Changing a nanobody against a Luteibacter response regulator

The starting design is a 114-residue nanobody (VHH) that sits against a response regulator from Luteibacter, using its three CDR loops and part of its framework. Every structure and binding effect described here is computed, not measured.

Target sequence: MSPAGAGLYLMTGPRIMLVEDEFLIAHVVSELLESEGMTVVGPYAAIQPAMAMLDGGERPDGAILDVNLAEQRVFSLADRLIELRVPIVFTTGYDASILPERYAGIPCLQKPVRIALVLDALGLTVPRSDETRPSSPREGQP

Starting design: QVQLVESGGGLVQAGGSLRLSCAASGSTSSIFRMGWYRQAPGKQRELVAAILSSGTILYADSVKGRFTLSRDNAKNTVYLQMNSLKPEDTAVYYCNVRTYDEYWGQGTQVTVSS

This is the structural model for those sequences.
């Protein structure tokens, strides 16, 4: 018997911090994450409770950060998460977001986000040799 | 850029053990996931084990209890201890490292004979 479809065995599920101040968006994204076996940390509508979680010594496995929350405030949280080596992905309601250069190479996904792209950006998908989109060097990050 | 050096594969009898290692060098401060995948001929590449920067370790069901992943952070190296090996563990084992890019080792053959 093969665990062929599983790919990733989840006892407690990877913990994903979600920072999003629009209630319905936060709810939908939380449901999508949970349906993929993740545990949602938050969702937080502001950076203060997210910072408090980090100050308490907890460390998520990834984070989804809304750029439109408060640009300067989100970036201080992003810097903190990067120092902790927590993968992050930014989300935005616009076609292009101007991010500080220090975030070059970090994906910024337009809302409404596709959960598969979010999980790929966070390193939480299982690549398949013949059907999944390869994350090879010949394919750049969004 | 991240460079990977794998070692430890080979031929072993069923019930035996092997230890794989993968050392990462280069731009290692951005690594948030290290681990191992495997691929048998004609099959899909599958996760074997991965360790996240948080310390969370993920295992495929088929290896849980038999394989142990560990990390030496000072050396940016992961080790896969494979015990109680079975013929169905025969595959090419690939080190996999994630930054926002993805890096793969060259692969090392593990062959388990009955």
């Amino acid at each position: 018997m093969s665990p062929a479809g599983a790919g990733l065995y989840l006892m407690t599920g990877p913990r994903i911090m979600l920072v999003e101040d629009e209630f319905l968006i936060a709810h939908v994204v939380s449901e999508l994450l949970e349906s993929e076996g993740m545990t949602v940390v938050g969702p937080y509508a502001a950076i203060q409770p997210a910072m408090a979680m980090l100050d308490g010594g907890e460390r998520p496995d990834g984070a989804i950060l809304d750029v439109n929350l408060a640009e300067q405030r989100v970036f201080s949280l992003a810097d903190r998460l990067i120092e902790l080596r927590v993968p992050i992905v930014f989300t935005t309601g616009y076609d292009a977001s101007i991010l500080p250069e220090r975030y070059a190479g970090i994906p910024c996904l337009q809302k409404p986000v596709r959960i598969a792209l979010v999980l790929d950006a966070l390193g939480l998908t299982v690549p398949r040799s013949d059907e999944t989109r390869p994350s090879s060097p010949r394919e750049g990050q969004p | 850029q991240v460079q990977l050096v794998e070692s430890g594969g080979g031929l072993v009898q069923a019930g035996g053990s092997l230890r794989l290692s993968c050392a990462a060098s280069g731009s290692t401060s951005s690594i948030f996931r290290m681990g191992w995948y495997r691929q048998a001929p004609g099959k899909q590449r599958e996760l074997v084990a991965a360790i996240l920067s948080s310390g969370t370790i993920l295992y495929a069901d088929s290896v849980k209890g038999r394989f142990t992943l560990s990390r030496d952070n000072a050396k940016n190296t992961v080790y896969l201890q494979m015990n109680s090996l079975k013929p169905e563990d025969t595959a090419v084992y690939y080190c996999n490292v994630r930054t926002y890019d993805e890096y793969w080792g060259q692969g090392t053959q593990v062959t388990v004979s009955s």

Residues are numbered sequentially along each chain, not by an antibody scheme. In CDR1, S29 hydrogen-bonds through its backbone to target R85, F32 rests on target P87 and L122, and R33 bonds to the backbone of target G123. CDR2 lies by target R59, D61, R85 and L124. In CDR3, R98 and Y100 bond to the target backbone at D120 and I88, while the framework touches target Y9, V126 and P127. Each mutant is compared with the reference, the best design so far, and all changes are in the binder.

Q: Up, down or flat: how do T28K and L58T affect predicted binding?

A: Down. In CDR1, T28 grazes target R85, whereas lysine finds no lasting partner. In CDR2, position 58 trades a faint touch on target L10 for one on M11. The binder moves, bringing R33 and L52 onto target M11 but losing the S29 bond and S53 packing at target R85, which may explain the drop.

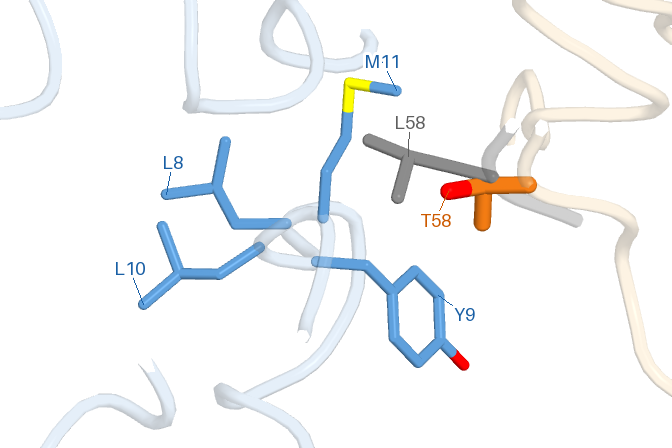
L58T near target Y9, L10 and M11, with the old side chain gray, the new one orange and target residues blue. The close-ups each come from a single predicted structure, whose polar contacts are dashed; the text counts only contacts that most of the models share.

Q: Is I31T with E102Q predicted to be affinity-enhancing, affinity-reducing or affinity-neutral?

A: Strongly affinity-reducing in the prediction, and the mutant cannot be placed reliably. In the reference, I31 of CDR1 only brushes target R85 and E102 of CDR3 has no stable contact, so the contacts do not explain the loss.

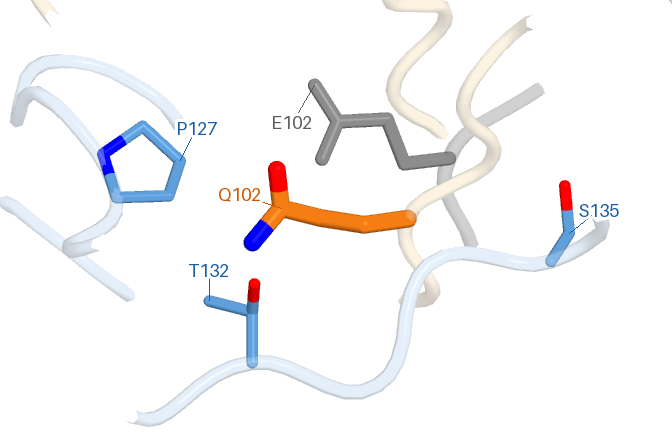
E102Q with target P127, T132 and S135.

Q: Does Y100L make this a better predicted binder?

A: No, a far worse one. Y100 in CDR3 bonds to the backbone of target I88 and lies against target I106 and P107. With leucine, no dependable binding position emerges. Leucine is hydrophobic but lacks the ring and hydroxyl, suggesting that this spot needs more than a greasy side chain.

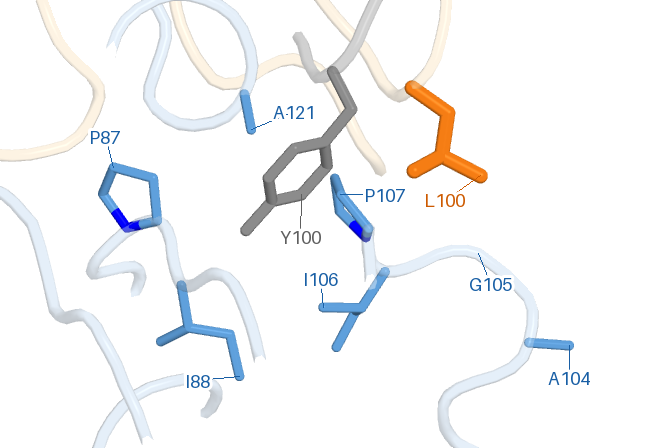
Y100L among target I88, I106 and P107.

Q: Does modelled binding go up, go down or stay flat with I31L and L52Y?

A: Sharply down. Position 31 still just brushes target R85. In CDR2, tyrosine 52 keeps leucine's contact with target L124, leaves target D61 and bonds to the backbone of target G123. Other residues gain packing, so the contacts offer no clear cause.

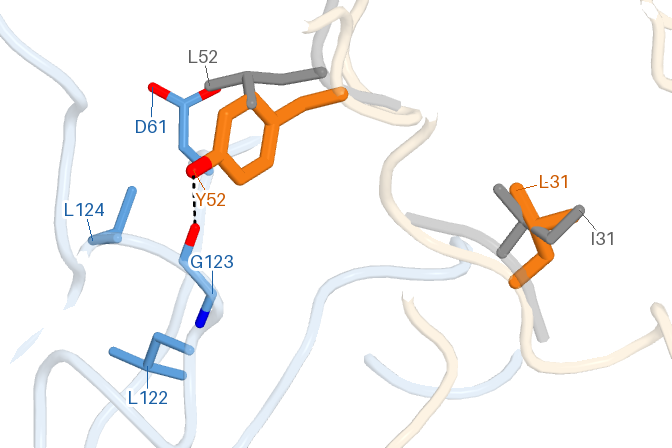
L52Y and I31L with target D61, G123 and L124.

Q: Are R98A and D101G together expected to enhance affinity, reduce it or leave it alone?

A: They are expected to reduce it. In CDR3, alanine cannot replace the bond from R98 to the backbone of target D120, and glycine gives up a faint touch on target Q141. The binder also shifts. The missing bond is a plausible cause, though glycine may loosen the loop too.

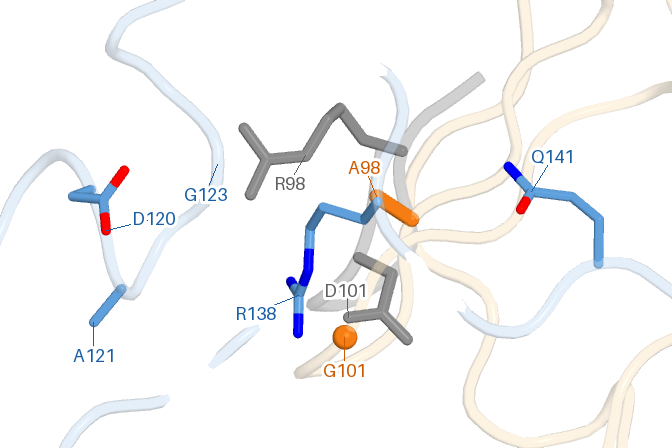
R98A and D101G with target D120, G123 and Q141.

Q: Does S53G give a better binder in the model?

A: No, a worse one. This CDR2 position keeps its backbone bond to target R59, but loses its packing on target R85 and its bond to that residue's backbone as the binder resettles. Serine's small polar side chain probably helps seat the loop.

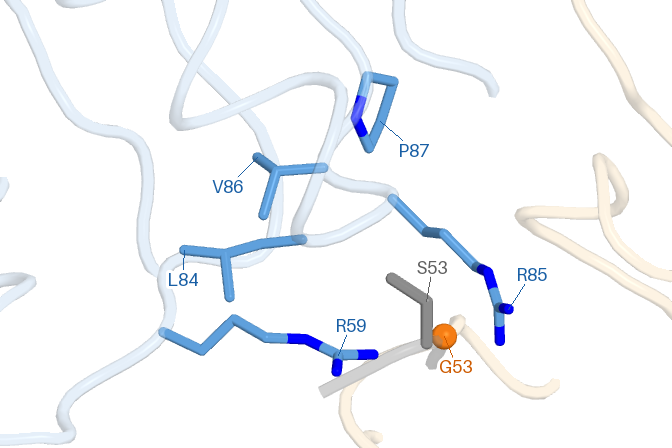
S53G beside target R59 and R85.

Q: Up, down or flat: where do L52Y and D101E take predicted binding?

A: About flat, so the reference stays. In an altered pose, Y52 leaves target D61, keeps packing on target L124 and bonds to the target backbone at L122, G123 and L124. Position 101 loses its light touch on target Q141. Extra hydrogen bonds need not bring a gain, perhaps because they replace bonds to water. The contrast with the earlier L52Y mutant suggests that the accompanying change matters.

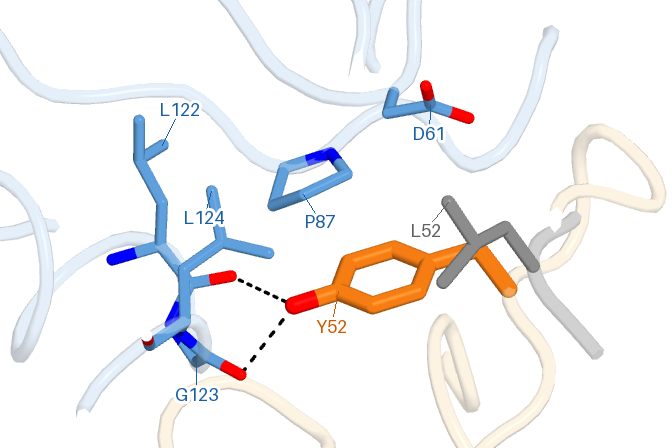
L52Y with target D61, L122, G123 and L124.

Q: How does the prediction class F32W with S53G: affinity-enhancing, reducing or neutral?

A: Strongly reducing. In CDR1, tryptophan keeps the F32 contacts with target P87 and L122 and spreads onto R85 and G123. Yet the binder moves, G53 again lets go of target R85, and R98 loses its bond to target D120. The drop exceeds that of S53G alone, so the larger ring probably adds a cost.

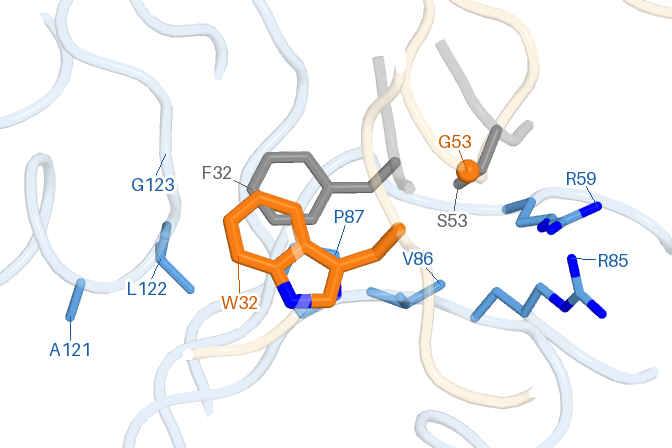
F32W and S53G with target R59, R85, P87 and L122.

Q: Do S30G and T56R make a better predicted binder?

A: No, a worse one. Position 30 in CDR1 goes from no lasting contact to grazing target R85. In CDR2, T56 bonds to target D61, but arginine finds no partner despite carrying the opposite charge to aspartate. That loss may unsettle the interface, since the binder slides and F32, R33 and L52 lose contacts with target L122, G123 and D61, respectively.

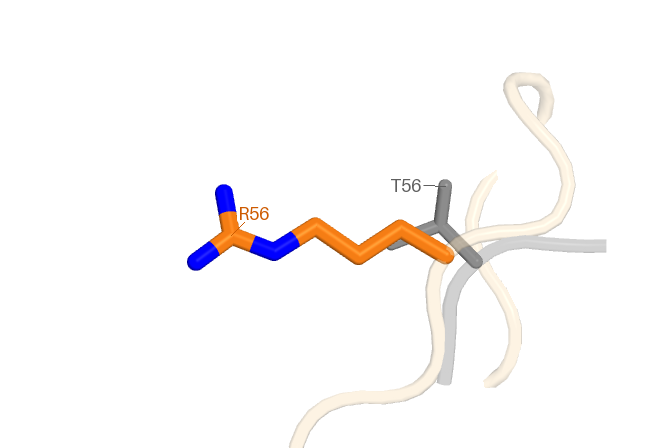
T56R with the old binder laid onto the new pose and no target residue near enough to draw.

Q: With S29F and L52W, is computed binding up, down or flat?

A: Up, and this mutant becomes the reference. F29 exchanges the backbone bond to target R85 for packing on target I106. W52 leaves target D61, covers target M11, L124 and V126, and bonds to the backbone of target G123. As the binder repositions, framework Y37 bonds to the backbone of target P127. Both rings appear to suit their hydrophobic neighbours, though their contributions cannot be separated.

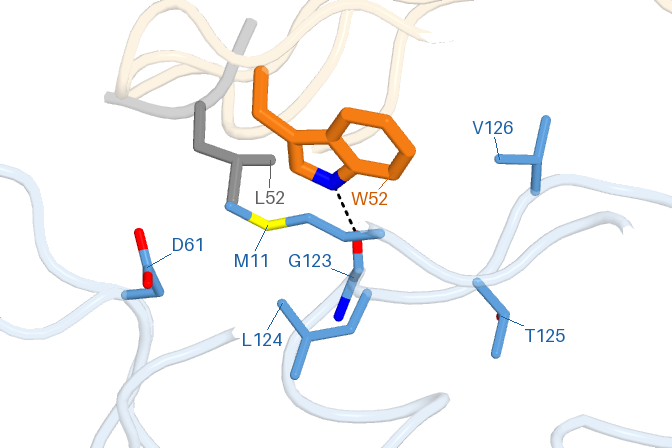
L52W among target M11, G123, L124 and V126.

Q: Is I57T modelled as affinity-enhancing, affinity-reducing or affinity-neutral?

A: It enhances modelled affinity and joins the reference. Neither side chain at this CDR2 position holds onto the target, so the effect is presumably indirect. The pose adjusts, and framework R45 gains a salt bridge, packing and a backbone bond with target D130, while some packing on target V126 and P127 is lost.

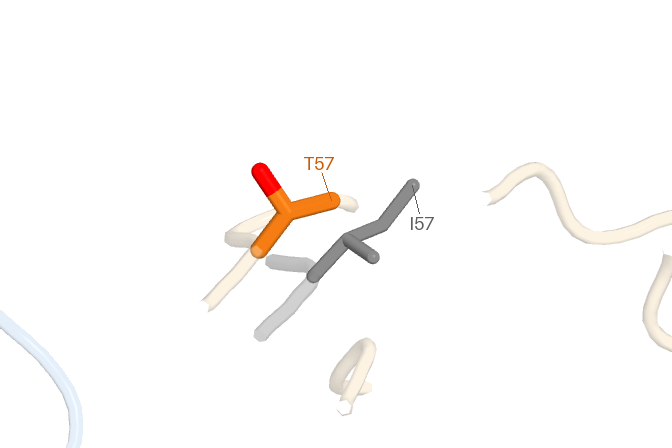
I57T, with no target residue close enough to show.

Q: Are S30G and T99S predicted to make a better binder?

A: Yes, and both are carried forward. Glycine lightens the contact of position 30 with target R85, and position 99 in CDR3 has no steady partner before or after. Elsewhere, F29 reaches target I82 and binder E102 forms a salt bridge with target R133. The smaller residues may let the loops settle, but neither can be credited alone.

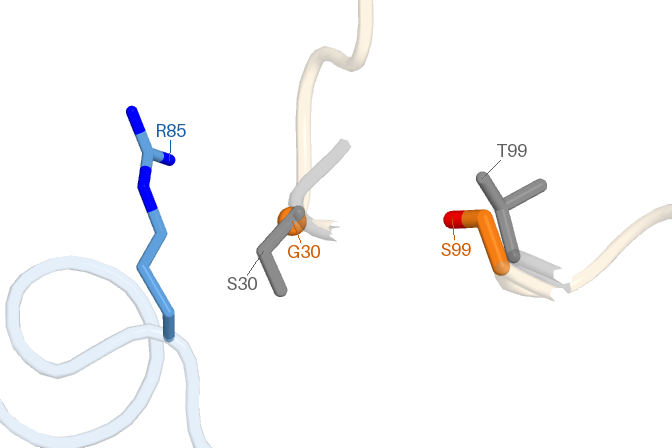
S30G and T99S with target R85.

Q: Up, down or flat: what does Y100W do to predicted binding?

A: Far down. Tyrosine's bond to target I88 and packing on target I106 and P107 give way to a complex with no trustworthy arrangement. Tryptophan is aromatic but bulkier and has no hydroxyl, so the site seems to need tyrosine's particular shape and reach.

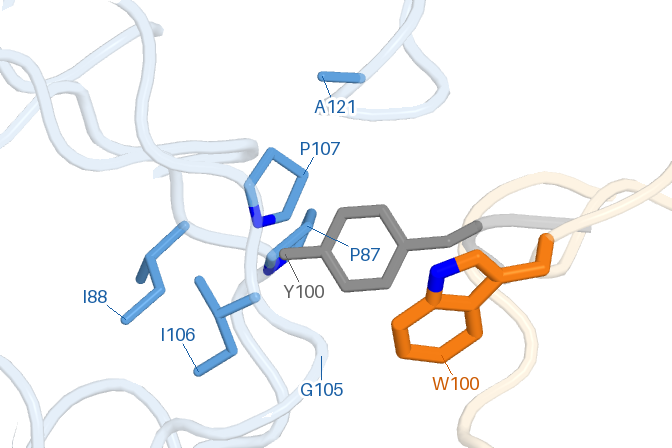
Y100W among target I88, I106 and P107.

Q: Do F29N and Y103G enhance, reduce or preserve computed affinity?

A: They reduce it greatly. Polar N29 loses the ring's packing on target I82 and I106, and the salt bridge from binder E102 to target R133 also goes. Uncovering the isoleucines is a likely cause. Binder position 103 in CDR3 has no stable target contact either way, although glycine there could destabilise the loop.

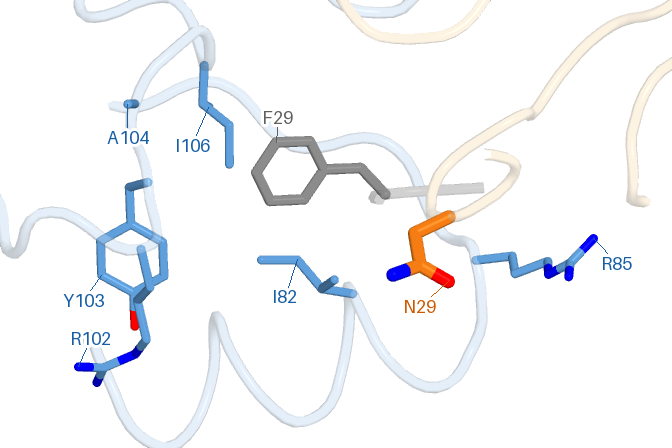
F29N near target I82, R85 and I106.

Q: Do F29S and T56Y make a better binder in the model?

A: No, a much worse one. Serine 29 regains its backbone bond to target R85 but abandons target I82 and I106. Position 56 moves from target M11 to P14 and D61, and in the displaced binder R33 and Y37 come off target V126. This again points to the value of F29, though T56Y may share the blame.

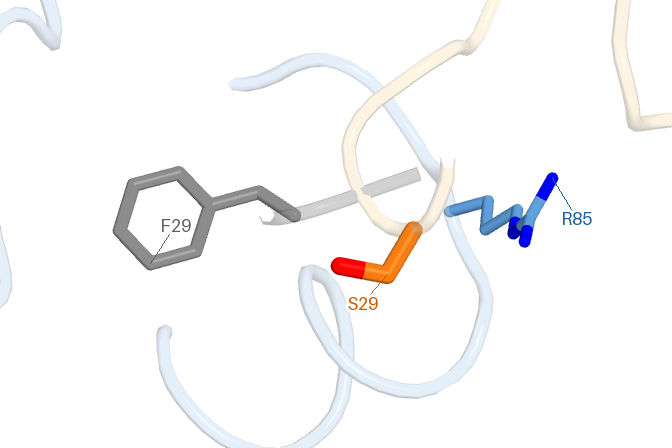
F29S beside target R85, with the old binder laid onto the new pose.

Q: Is R33Y with R98E expected to be affinity-enhancing, affinity-reducing or affinity-neutral?

A: Expected affinity falls steeply, and no reliable pose is found. In the reference, R33 bonds to the backbone of target T125 and rests on V126, while R98 makes a salt bridge and hydrogen bond with target D120 and leans on G123. Glutamate would plausibly repel that aspartate, but either replacement could be responsible.

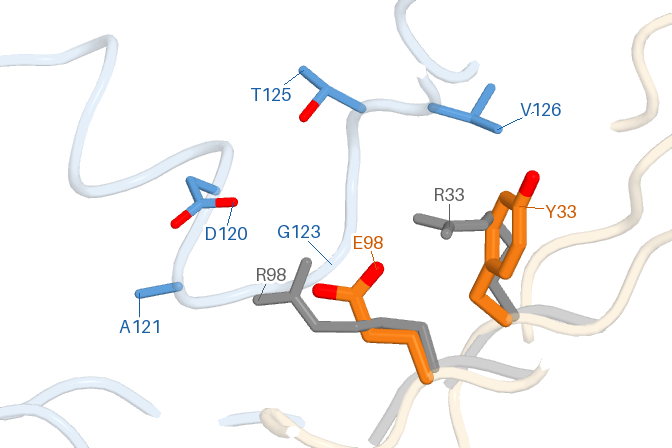
R98E and R33Y with target D120, T125 and V126, the mutant laid onto the earlier design's pose.

Q: Do F32W and R98Q send predicted binding up or down, or leave it flat?

A: Down. W32 keeps target P87 and adds V86. Neutral Q98 loses arginine's salt bridge and hydrogen bond to target D120 and only skims target G123. That loss probably outweighs any added packing, and the tryptophan may carry its own cost.

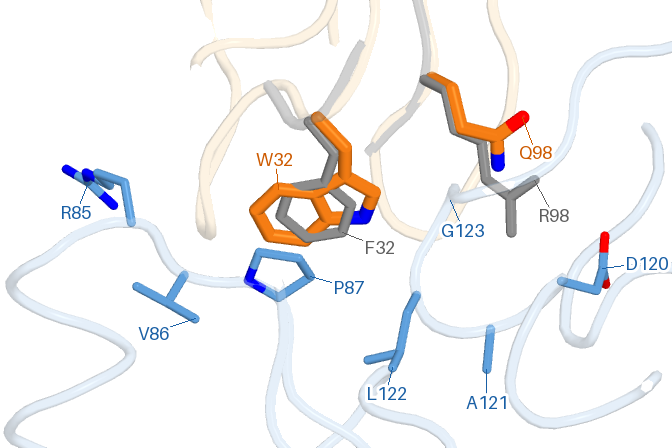
F32W and R98Q with target V86, P87, D120 and G123.

Q: Does Y100Q give a better predicted binder?

A: No, a far worse one. Glutamine bonds to the target backbone at G105 instead of I88 and loses the packing on target I106 and P107. The binder shifts, and R45 loses its backbone bond and packing with target D130. A hydrogen-bonding group without the ring appears insufficient.

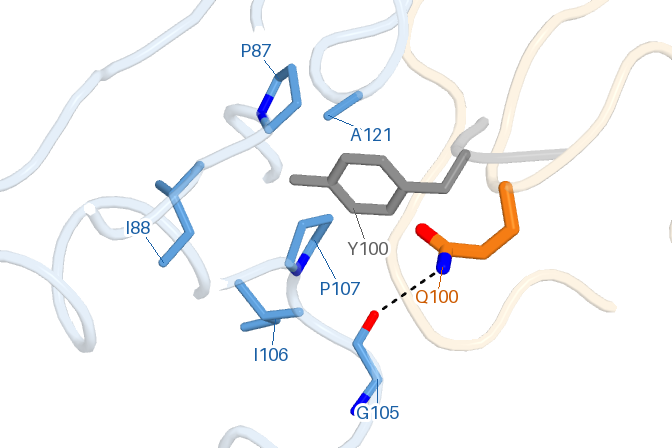
Y100Q with target I88, G105, I106 and P107.

The best design overall carries S29F, S30G, L52W, I57T and T99S. It is predicted to bind far better than the starting design, and its interface is modelled with confidence.

Final design: QVQLVESGGGLVQAGGSLRLSCAASGSTFGIFRMGWYRQAPGKQRELVAAIWSSGTTLYADSVKGRFTLSRDNAKNTVYLQMNSLKPEDTAVYYCNVRSYDEYWGQGTQVTVSS

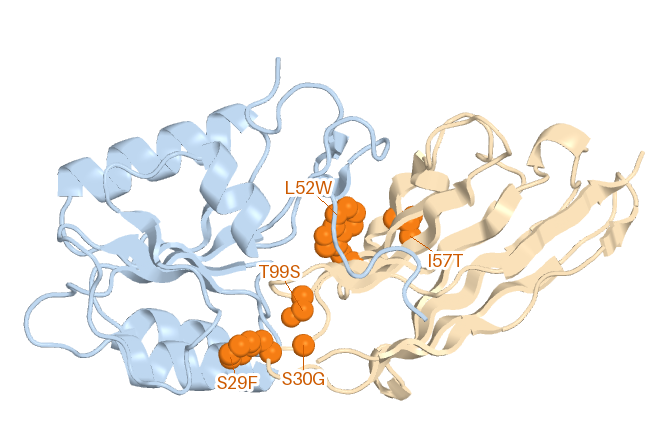
The whole final complex, with the target pale blue, the binder pale orange and side chains that differ from the start as orange spheres.

Against this target, the predictions favor aromatic side chains on hydrophobic patches, supported by hydrogen bonds to exposed backbone. The clearest case is binder Y100, which combines packing on target I106 and P107 with a bond to I88. They also favor, as a pair, phenylalanine at 29 against target I82 and I106 and tryptophan at 52 against target M11 and L124.

Around those rings, the favored design keeps arginine at 98 for target D120, arginine at 33 along target T125 and V126, phenylalanine at 32 on target P87, and small polar residues at 53 and 56. Its framework Y37, R45 and L47 follow the target stretch from V126 to D130, and E102 pairs with target R133. Threonine at 57, and glycine at 30 together with serine at 99, seem to help indirectly.

The predictions argue against leucine, tryptophan or glutamine at binder position 100 and glycine at 53. On the less direct evidence of paired changes, they also discourage small polar residues at 29, replacing I31, R33 or R98, and adding bulk at 32 or 56.